NapD from Azospirillum agricola is a chaperone, and the sequence used here may be just one domain of it. The site in question is a surface made mostly of beta strands, and the binder is a nanobody.

Target sequence: MTATPETHISSLVIQHSPDRTEAVRAAASSIAGLDWCASENGKAVVTLVTASAGAVIDHIATLNAVPGVHTTTMVFHHYEPAD

Starting nanobody: QVQLQESGGGLVMTGGSLRLSCAVSGRTSSVGNVAWFRQAPGKEREFVSGMNLRFGYTYSADSVKDRFTISRDKTKNTVYLQMNSLKPEDTAVYYCAANTRKYPVLFGLPSLYDYWGQGTQVTVSS

Structure prediction before any mutation:
Amino acid sequence: MTATPETHISSLVIQHSPDRTEAVRAAASSIAGLDWCASENGKAVVTLVTASAGAVIDHIATLNAVPGVHTTTMVFHHYEPAD
Amino acid sequence: QVQLQESGGGLVMTGGSLRLSCAVSGRTSSVGNVAWFRQAPGKEREFVSGMNLRFGYTYSADSVKDRFTISRDKTKNTVYLQMNSLKPEDTAVYYCAANTRKYPVLFGLPSLYDYWGQGTQVTVSS
């Protein structure tokens, strides 16, 4: 398809109101490439696979807009360019 | 389907060293992250050090990062915790934990791990 495809892997921590967990999970799970890994006491860990760094930034913005979300912090980022 | 067995615990003097081993068996190719936790009597289980096996990313708790090193031997399916400059405060049961997630995760959250060993006692005497 494109001349320079990339795979971006990010690990994010979402801090949110504990009583909003299922709503936050539902909104997060609608994001393509997002995997909801664990959640505990208003802290959720997700991984995100995207085709660009810009997509990661856009998805963080989407998550921050979800009611009950306080912060979304990237704690790991890696990309693998196509050969 | 994944089994973990810790070894290498024991009694050691303050300032001494131990190397813990976590032998991984079963569907070893599915294991993505391995971490060491510890629990002293009357205290909560706390994160010590963790490793993503695909990317080699490691992270250790601030209290141990200058003294403990996590590593692995790919050919033996074994993850190690080298513990140097041991203190009485390091006395605890040490647990190996693992999950099957491909990518690095926040290592310090116990709910991220589906597989746990039975633990090995480390006792640091003065």

Numbering runs sequentially along each chain, with no antibody scheme. At the start, the nanobody's CDR2 loop lies against NapD's Phe76, His78 and Glu80, while CDR3 reaches from NapD's Ile9 and Ser11 across to Cys37, Glu40 and Val45.

Every structure and binding effect described here is predicted by computation, not measured. Each step changes the incumbent, the best nanobody so far, and is compared with it.

## Step 1: F55H and L106I

Q: Phe55 in CDR2 rests on NapD's His78, and Leu106 in CDR3 on its Val45. What happens with F55H and L106I together?

A: Predicted affinity decreases, and the incumbent stays. The model cannot place this nanobody with confidence, so neither contacts nor a culprit can be identified.

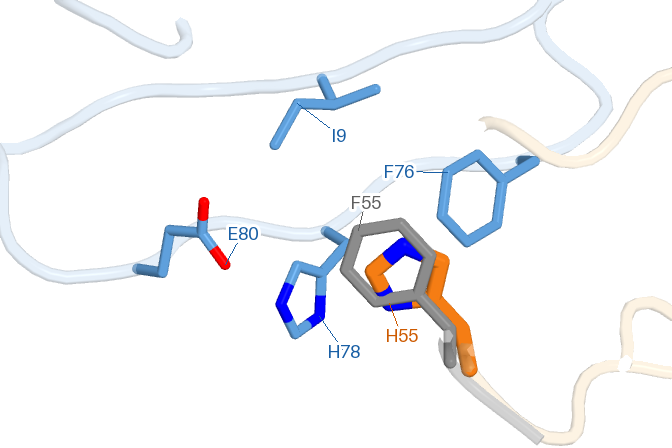
F55H near NapD's Phe76 and His78, with the old side chain gray, the new one orange and target residues blue. The close-ups each come from a single predicted structure, whose polar contacts are dashed; some don't hold up in repeat predictions, and the text doesn't count them.

## Step 2: N52S and V105P

Q: Asn52 in CDR2 has no consistent target contact, and Val105 in CDR3 only grazes NapD's Ser11, Cys37, Val45 and Thr47. How do N52S and V105P fare?

A: Predicted binding is improved, and both changes carry forward. Ser52 also lacks a regular partner, but Pro105 lies against NapD's Phe76 and hydrogen-bonds through its backbone to Ser11. The nanobody shifts: its Tyr57 bonds to the backbone of NapD's His77, its Arg101 leaves NapD's Asp35 and Cys37, and its Glu44 approaches the target's like-charged Glu40. Proline may stiffen the loop usefully, though neither change is tested alone.

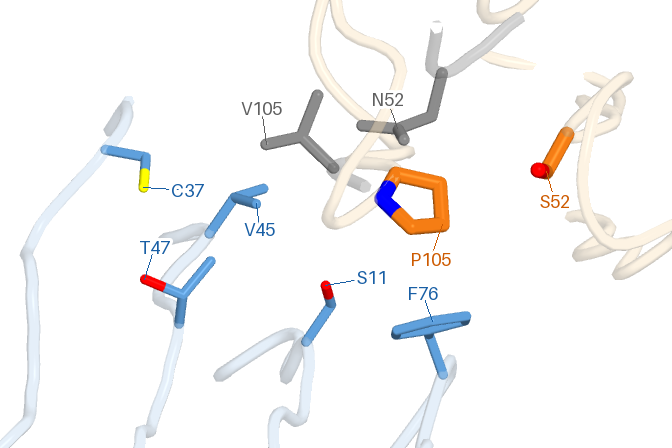
V105P and N52S, with NapD's Ser11, Val45 and Phe76.

## Step 3: L109E

Q: Leu109 in CDR3 nestles among NapD's Ala38, Ser39, Glu40, Lys43 and Val45. What does L109E do?

A: The variant is far less likely to bind, by the model, and is dropped. No reliable pose emerges. Glutamate probably suits this spot poorly, replacing a snug hydrophobic group with a negative charge near the target's Glu40.

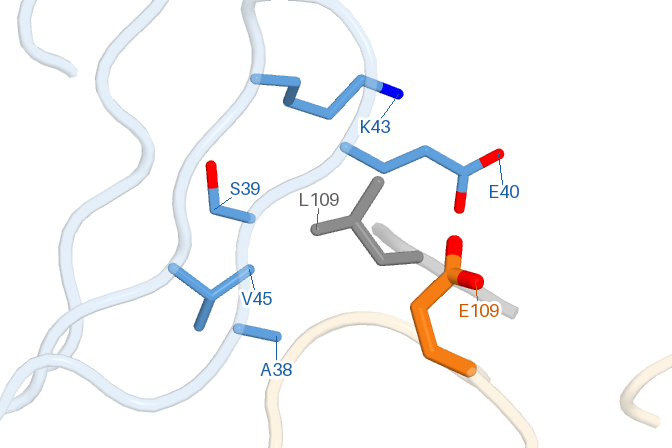
L109E beside NapD's Glu40, Lys43 and Val45.

## Step 4: L112S

Q: Leu112 in CDR3 covers NapD's Ala38 and Val45. What follows from L112S?

A: Predicted affinity decreases sharply, so leucine stays. The docking becomes uncertain, plausibly because serine is too small and polar to cover these hydrophobic side chains.

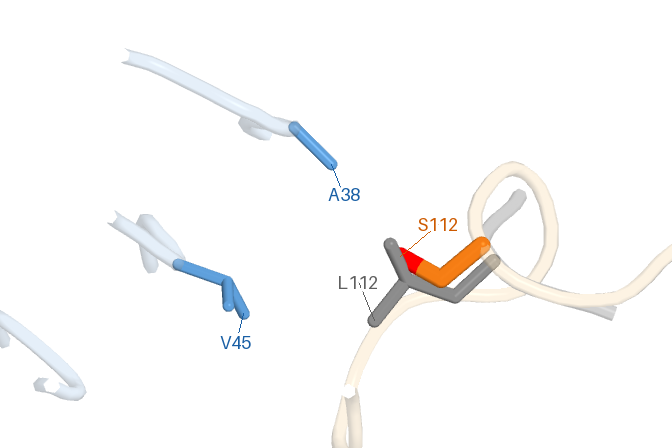
L112S with NapD's Ala38 and Val45.

## Step 5: L106F

Q: Leu106 now touches NapD's Cys37 and Val45. What is the effect of L106F?

A: Predicted binding is essentially unchanged, and the incumbent keeps its place. The nanobody moves, with Phe106 settling on NapD's Val75 and Phe76. Its Arg101 regains a salt bridge to the target's Asp35, while its Phe55 leaves the target's Phe76. Gains and losses appear to cancel.

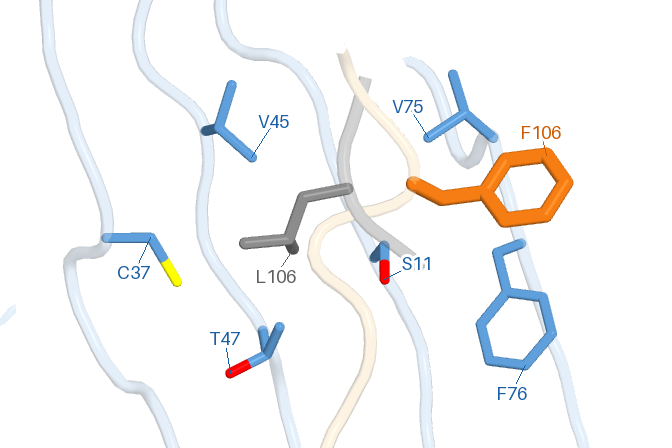
L106F among NapD's Cys37, Val45, Val75 and Phe76.

## Step 6: P104F and P105I

Q: In CDR3, Pro104 meets NapD's Ile9, Thr47 and Phe76, and Pro105 engages its Ser11 and Phe76. What about P104F with P105I?

A: The pair is inferior by the score and is set aside. There is no dependable pose to inspect. Removing both prolines may loosen the loop, but the two effects cannot be separated here.

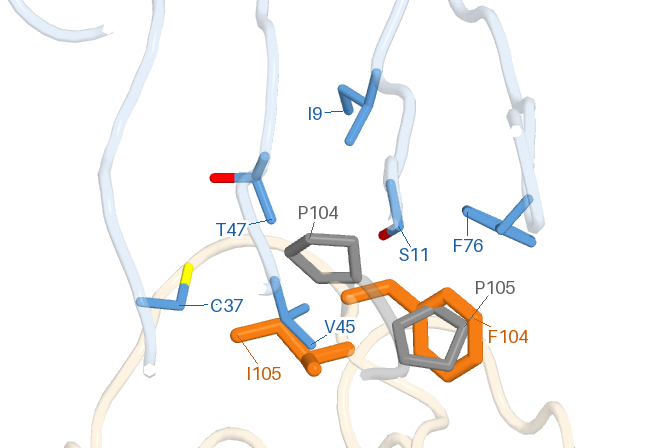
P104F and P105I near NapD's Ile9, Ser11, Thr47 and Phe76.

## Step 7: Y59V

Q: Tyr59 in CDR2 leans on NapD's Val13 and Val75. How does Y59V compare?

A: It is expected to reduce affinity, so tyrosine remains. Val59 makes no lasting contact, probably because it is too short. The nanobody's Leu106 and Phe107 also lose NapD's Val45 and Val75, respectively, and a salt bridge from its Arg54 to the target's Glu80 does not compensate.

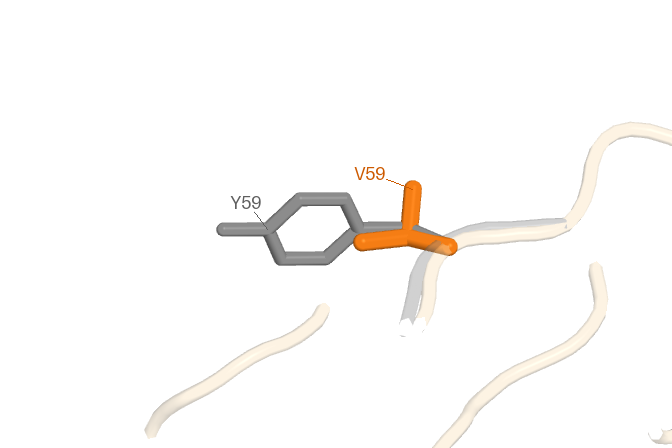
Y59V, with the old binder overlaid on the new pose and no target residue near enough to draw.

## Step 8: P104F

Q: With Pro104 sitting against NapD's Ile9, Thr47 and Phe76, what does P104F do alone?

A: Predicted binding is reduced, and Pro104 is kept. The placement is again uncertain, so this change is enough to unsettle the model. A compact, rigid proline probably fits here better than a projecting aromatic ring.

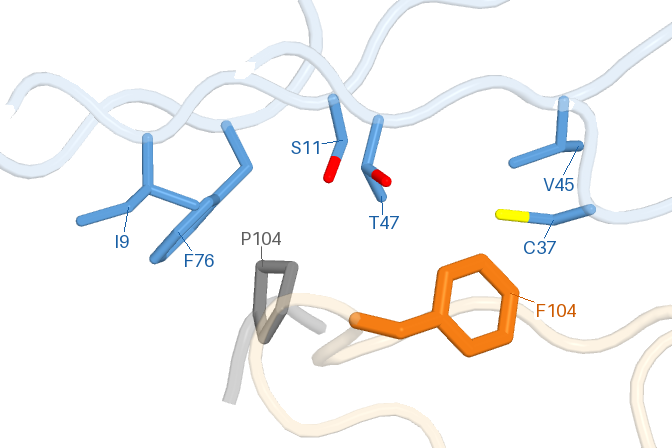
P104F with NapD's Ile9, Thr47 and Phe76.

## Step 9: F55L

Q: The nanobody's Phe55 contacts NapD's Phe76 and His78. What comes of F55L?

A: Predicted affinity increases greatly, making this the new incumbent. Leu55 keeps only the Phe76 contact, and the nanobody's Tyr57 switches its hydrogen bond from the backbone of NapD's His77 to that of Val75. Its Tyr59 lets go of the target's Val13, and its Tyr103 of His78. A smaller, still hydrophobic side chain may let CDR2 seat better, though the contacts hardly explain so large a gain.

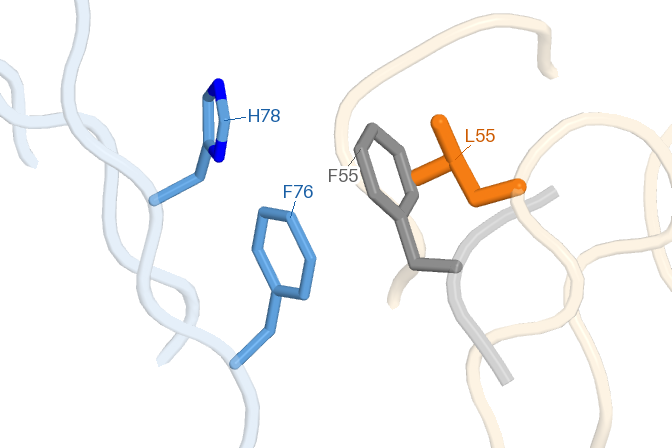
F55L next to NapD's Phe76 and His78.

## Step 10: Y59W and P110E

Q: Tyr59 rests on NapD's Val75, while Pro110 in CDR3 just brushes its Glu40. What do Y59W and P110E bring?

A: This design is far inferior by the score and is discarded. Neither new residue holds a target contact. The nanobody shifts, losing Tyr57's bond to NapD's Val75 despite gaining salt bridges elsewhere. Tryptophan's bulk or charge repulsion from the target's Glu40 could be responsible.

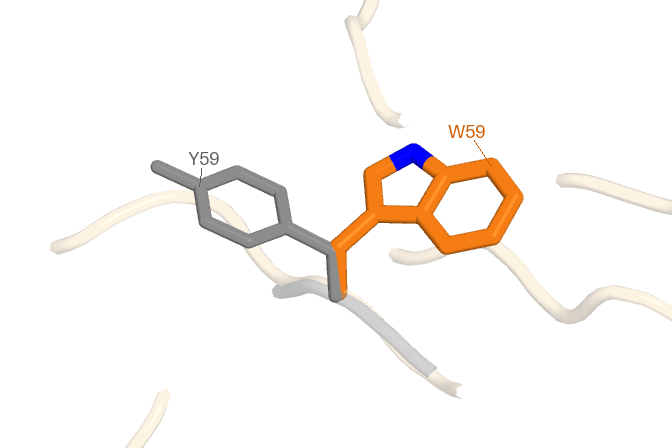
Y59W, with the old binder superimposed on the new pose and no target residue close enough to show.

## Step 11: Y103F

Q: Tyr103 in CDR3 lies on NapD's Ile9 and Phe76. Does Y103F make a difference?

A: The nanobody is more likely to bind, by the model, and Phe103 joins the incumbent. It keeps both contacts and adds NapD's His78. Shedding the hydroxyl probably lets the ring sit more comfortably on this largely nonpolar patch.

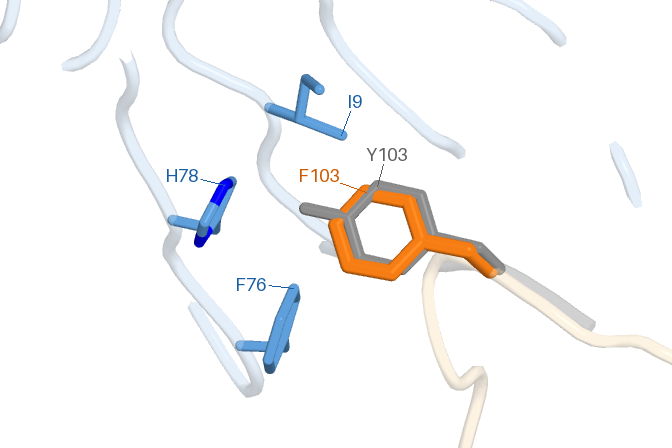
Y103F against NapD's Ile9, Phe76 and His78.

## Step 12: Y59W and S111K

Q: Tyr59 contacts NapD's Val75, and Ser111 in CDR3 skims its Ala38 and Glu40. How does Y59W fare alongside S111K?

A: Predicted binding is greatly reduced, and neither change is kept. Lys111 hydrogen-bonds to the backbone of NapD's Ser39, but Trp59 finds no stable partner, and the shifted pose pulls Phe103 off the target's Phe76 and His78. Tryptophan, shared with step 10, is a suspect but is never tested alone.

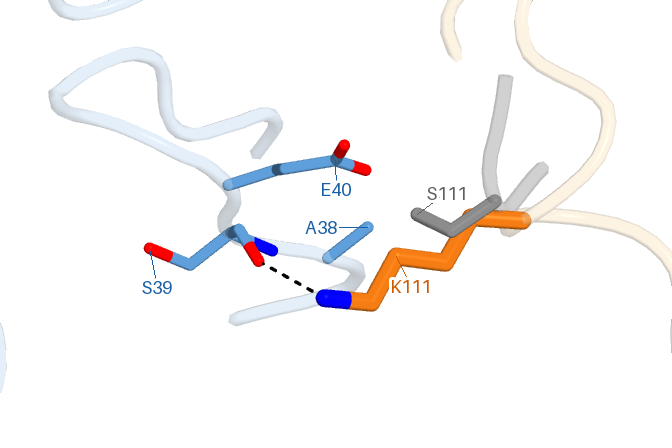
S111K near NapD's Ala38, Ser39 and Glu40.

## Step 13: P105F and L106Y

Q: Pro105 engages NapD's Ser11 and Phe76, and Leu106 its Cys37 and Val45. What happens with P105F and L106Y?

A: Together they are expected to reduce affinity substantially, so the incumbent stands. The model settles on no trustworthy arrangement. Adjacent aromatic rings may crowd the strands, or the loop may miss its proline.

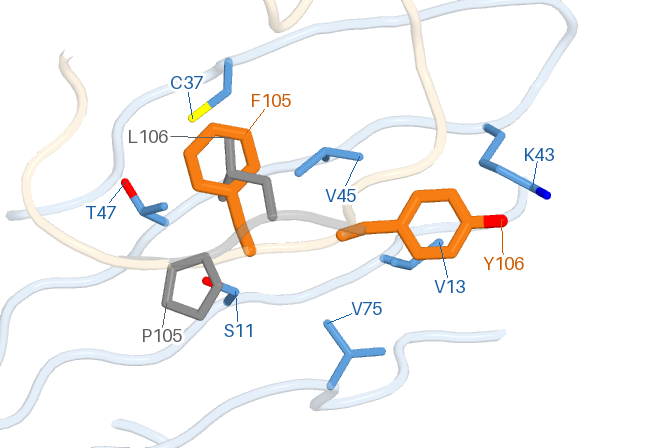
L106Y and P105F with NapD's Ser11, Cys37, Val45 and Val75.

## Step 14: F103L and L106Y

Q: Phe103 spans NapD's Ile9, Phe76 and His78, while Leu106 touches its Cys37 and Val45. What about F103L with L106Y?

A: Predicted affinity decreases steeply, and both are dropped. In a shifted pose, Leu103 meets NapD's Ile9 and Thr47, and Tyr106 moves to its Val75, which the nanobody's Tyr57 and Tyr59 release. Either change could drive this rearrangement.

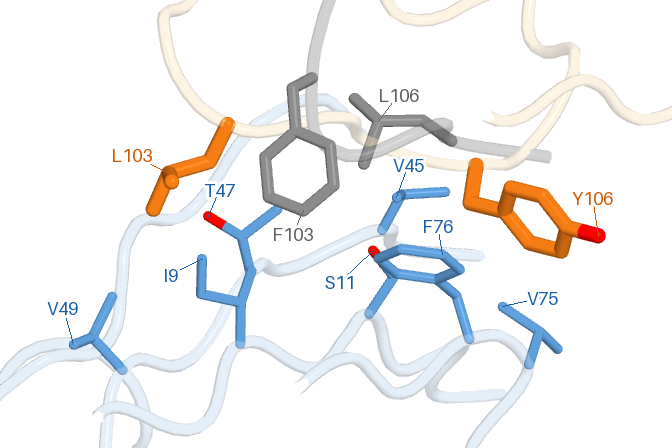
L106Y and F103L with NapD's Ile9, Thr47, Val75 and Phe76.

## Step 15: L109V

Q: Leu109 fits against NapD's Ala38 to Glu40 stretch, Lys43 and Val45. What does L109V do?

A: The result is far inferior by the score, so Leu109 stays. Its pose is unresolved. Valine is hydrophobic but shorter, suggesting that reach matters too.

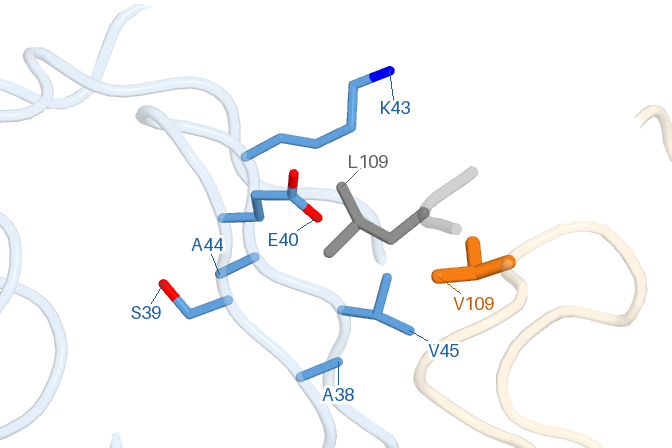
L109V beside NapD's Ala38, Glu40, Lys43 and Val45.

## Step 16: L109F

Q: Given the same contacts between Leu109 and NapD, how does L109F fare?

A: This nanobody is much less likely to bind, by the model, and is not retained. Again, no convincing pose appears. With charged, smaller and larger replacements all losing, the spot seems to favor leucine's particular shape.

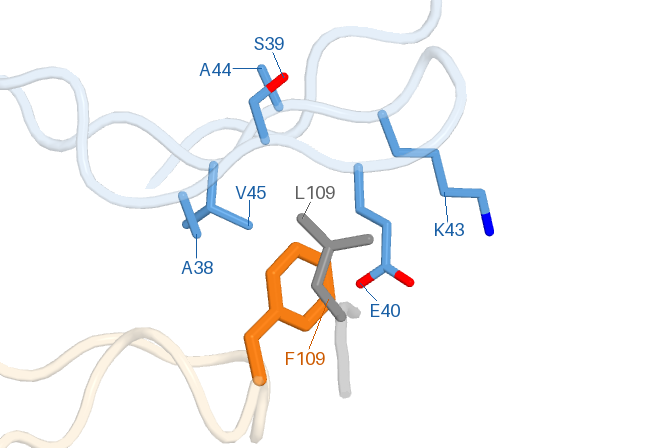
L109F beside NapD's Ala38, Glu40, Lys43 and Val45.

## Step 17: Y59N

Q: Tyr59 sits against NapD's Val75. What is the effect of Y59N?

A: Predicted affinity decreases markedly, and tyrosine stays. Asn59 has no consistent contact, and the nanobody's Phe107 loses the target's Val75, as in step 7. Tyrosine's ring may both reach the target and support that neighboring contact.

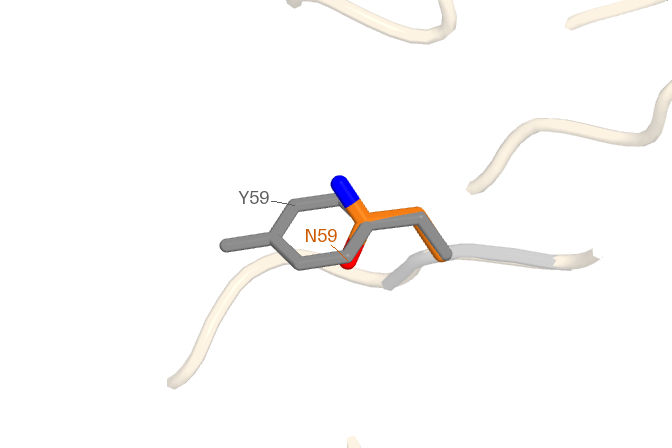
Y59N, with the old binder overlaid on the new pose and no target residue within drawing range.

## Step 18: Y57I

Q: Tyr57 in CDR2 rests on NapD's Phe76 and hydrogen-bonds to its Val75 backbone. What follows from Y57I?

A: Predicted binding is strongly reduced, leaving the incumbent in place. Ile57 still touches Phe76, but the hydrogen bond is gone. That bond, perhaps with the ring's broad surface, seems to supply what isoleucine cannot.

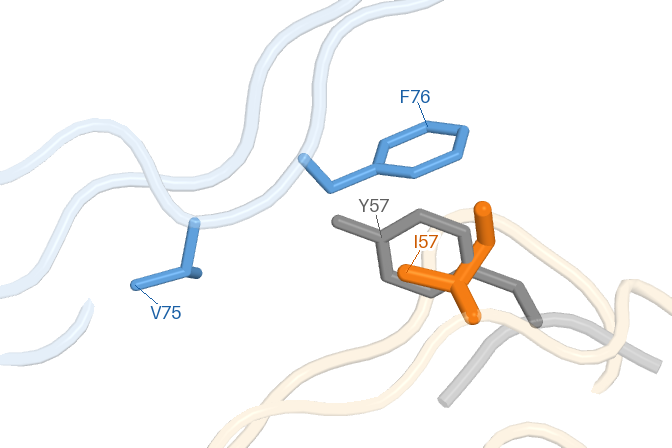
Y57I with NapD's Val75 and Phe76.

## Step 19: L106W

Q: Leu106 lies on NapD's Cys37 and Val45. How does L106W compare?

A: It is expected to reduce affinity greatly and is rejected. Trp106 moves to NapD's Val75 as the pose shifts, and the nanobody's Tyr59 loses that residue while its Phe103 loses the target's Phe76 and His78. Phenylalanine breaks even here on an earlier incumbent, so the still larger tryptophan may exceed the available room.

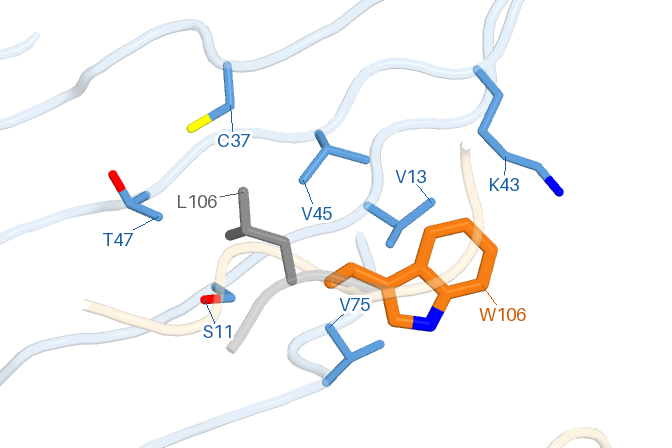
L106W among NapD's Cys37, Val45 and Val75.

## What NapD wants from a binder

The best design comes from step 11 and carries N52S, F55L, Y103F and V105P. It has a confidently modelled interface and is far superior to the start by the score.

Final nanobody: QVQLQESGGGLVMTGGSLRLSCAVSGRTSSVGNVAWFRQAPGKEREFVSGMSLRLGYTYSADSVKDRFTISRDKTKNTVYLQMNSLKPEDTAVYYCAANTRKFPPLFGLPSLYDYWGQGTQVTVSS

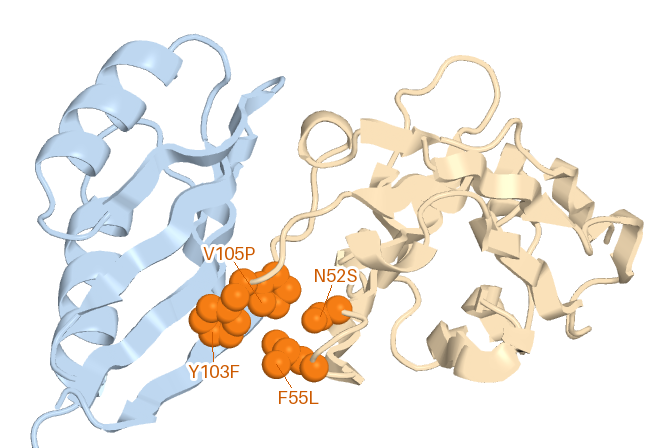
The final complex, with NapD pale blue, the nanobody pale orange and side chains that differ from the start as orange spheres.

The predictions favor closely fitted hydrophobic side chains on NapD's strands. Around the target's Phe76, they favor the nanobody's Leu55, a hydroxyl-free ring at Phe103, and compact prolines at 104 and 105, although Pro105 is never tested alone. At the target's Val75, they favor Tyr57 for its hydrogen bond to the backbone and Tyr59 for its packing, with Phe107 alongside. Around the target's Val45, they favor leucines at 106, 109 and 112, with 109 accepting none of the replacements tried.

The predictions argue against an aromatic ring at 104, tryptophan at 106, serine at 112, and short side chains at 59. They also give little reason to chase salt bridges. Links to NapD's Glu80 and Asp35 return in several losing designs, while the best has neither and even tolerates its Glu44 near the target's Glu40. What the predictions favor most is preserving the nonpolar fit and the hydrogen bonds to NapD's Ser11 and Val75.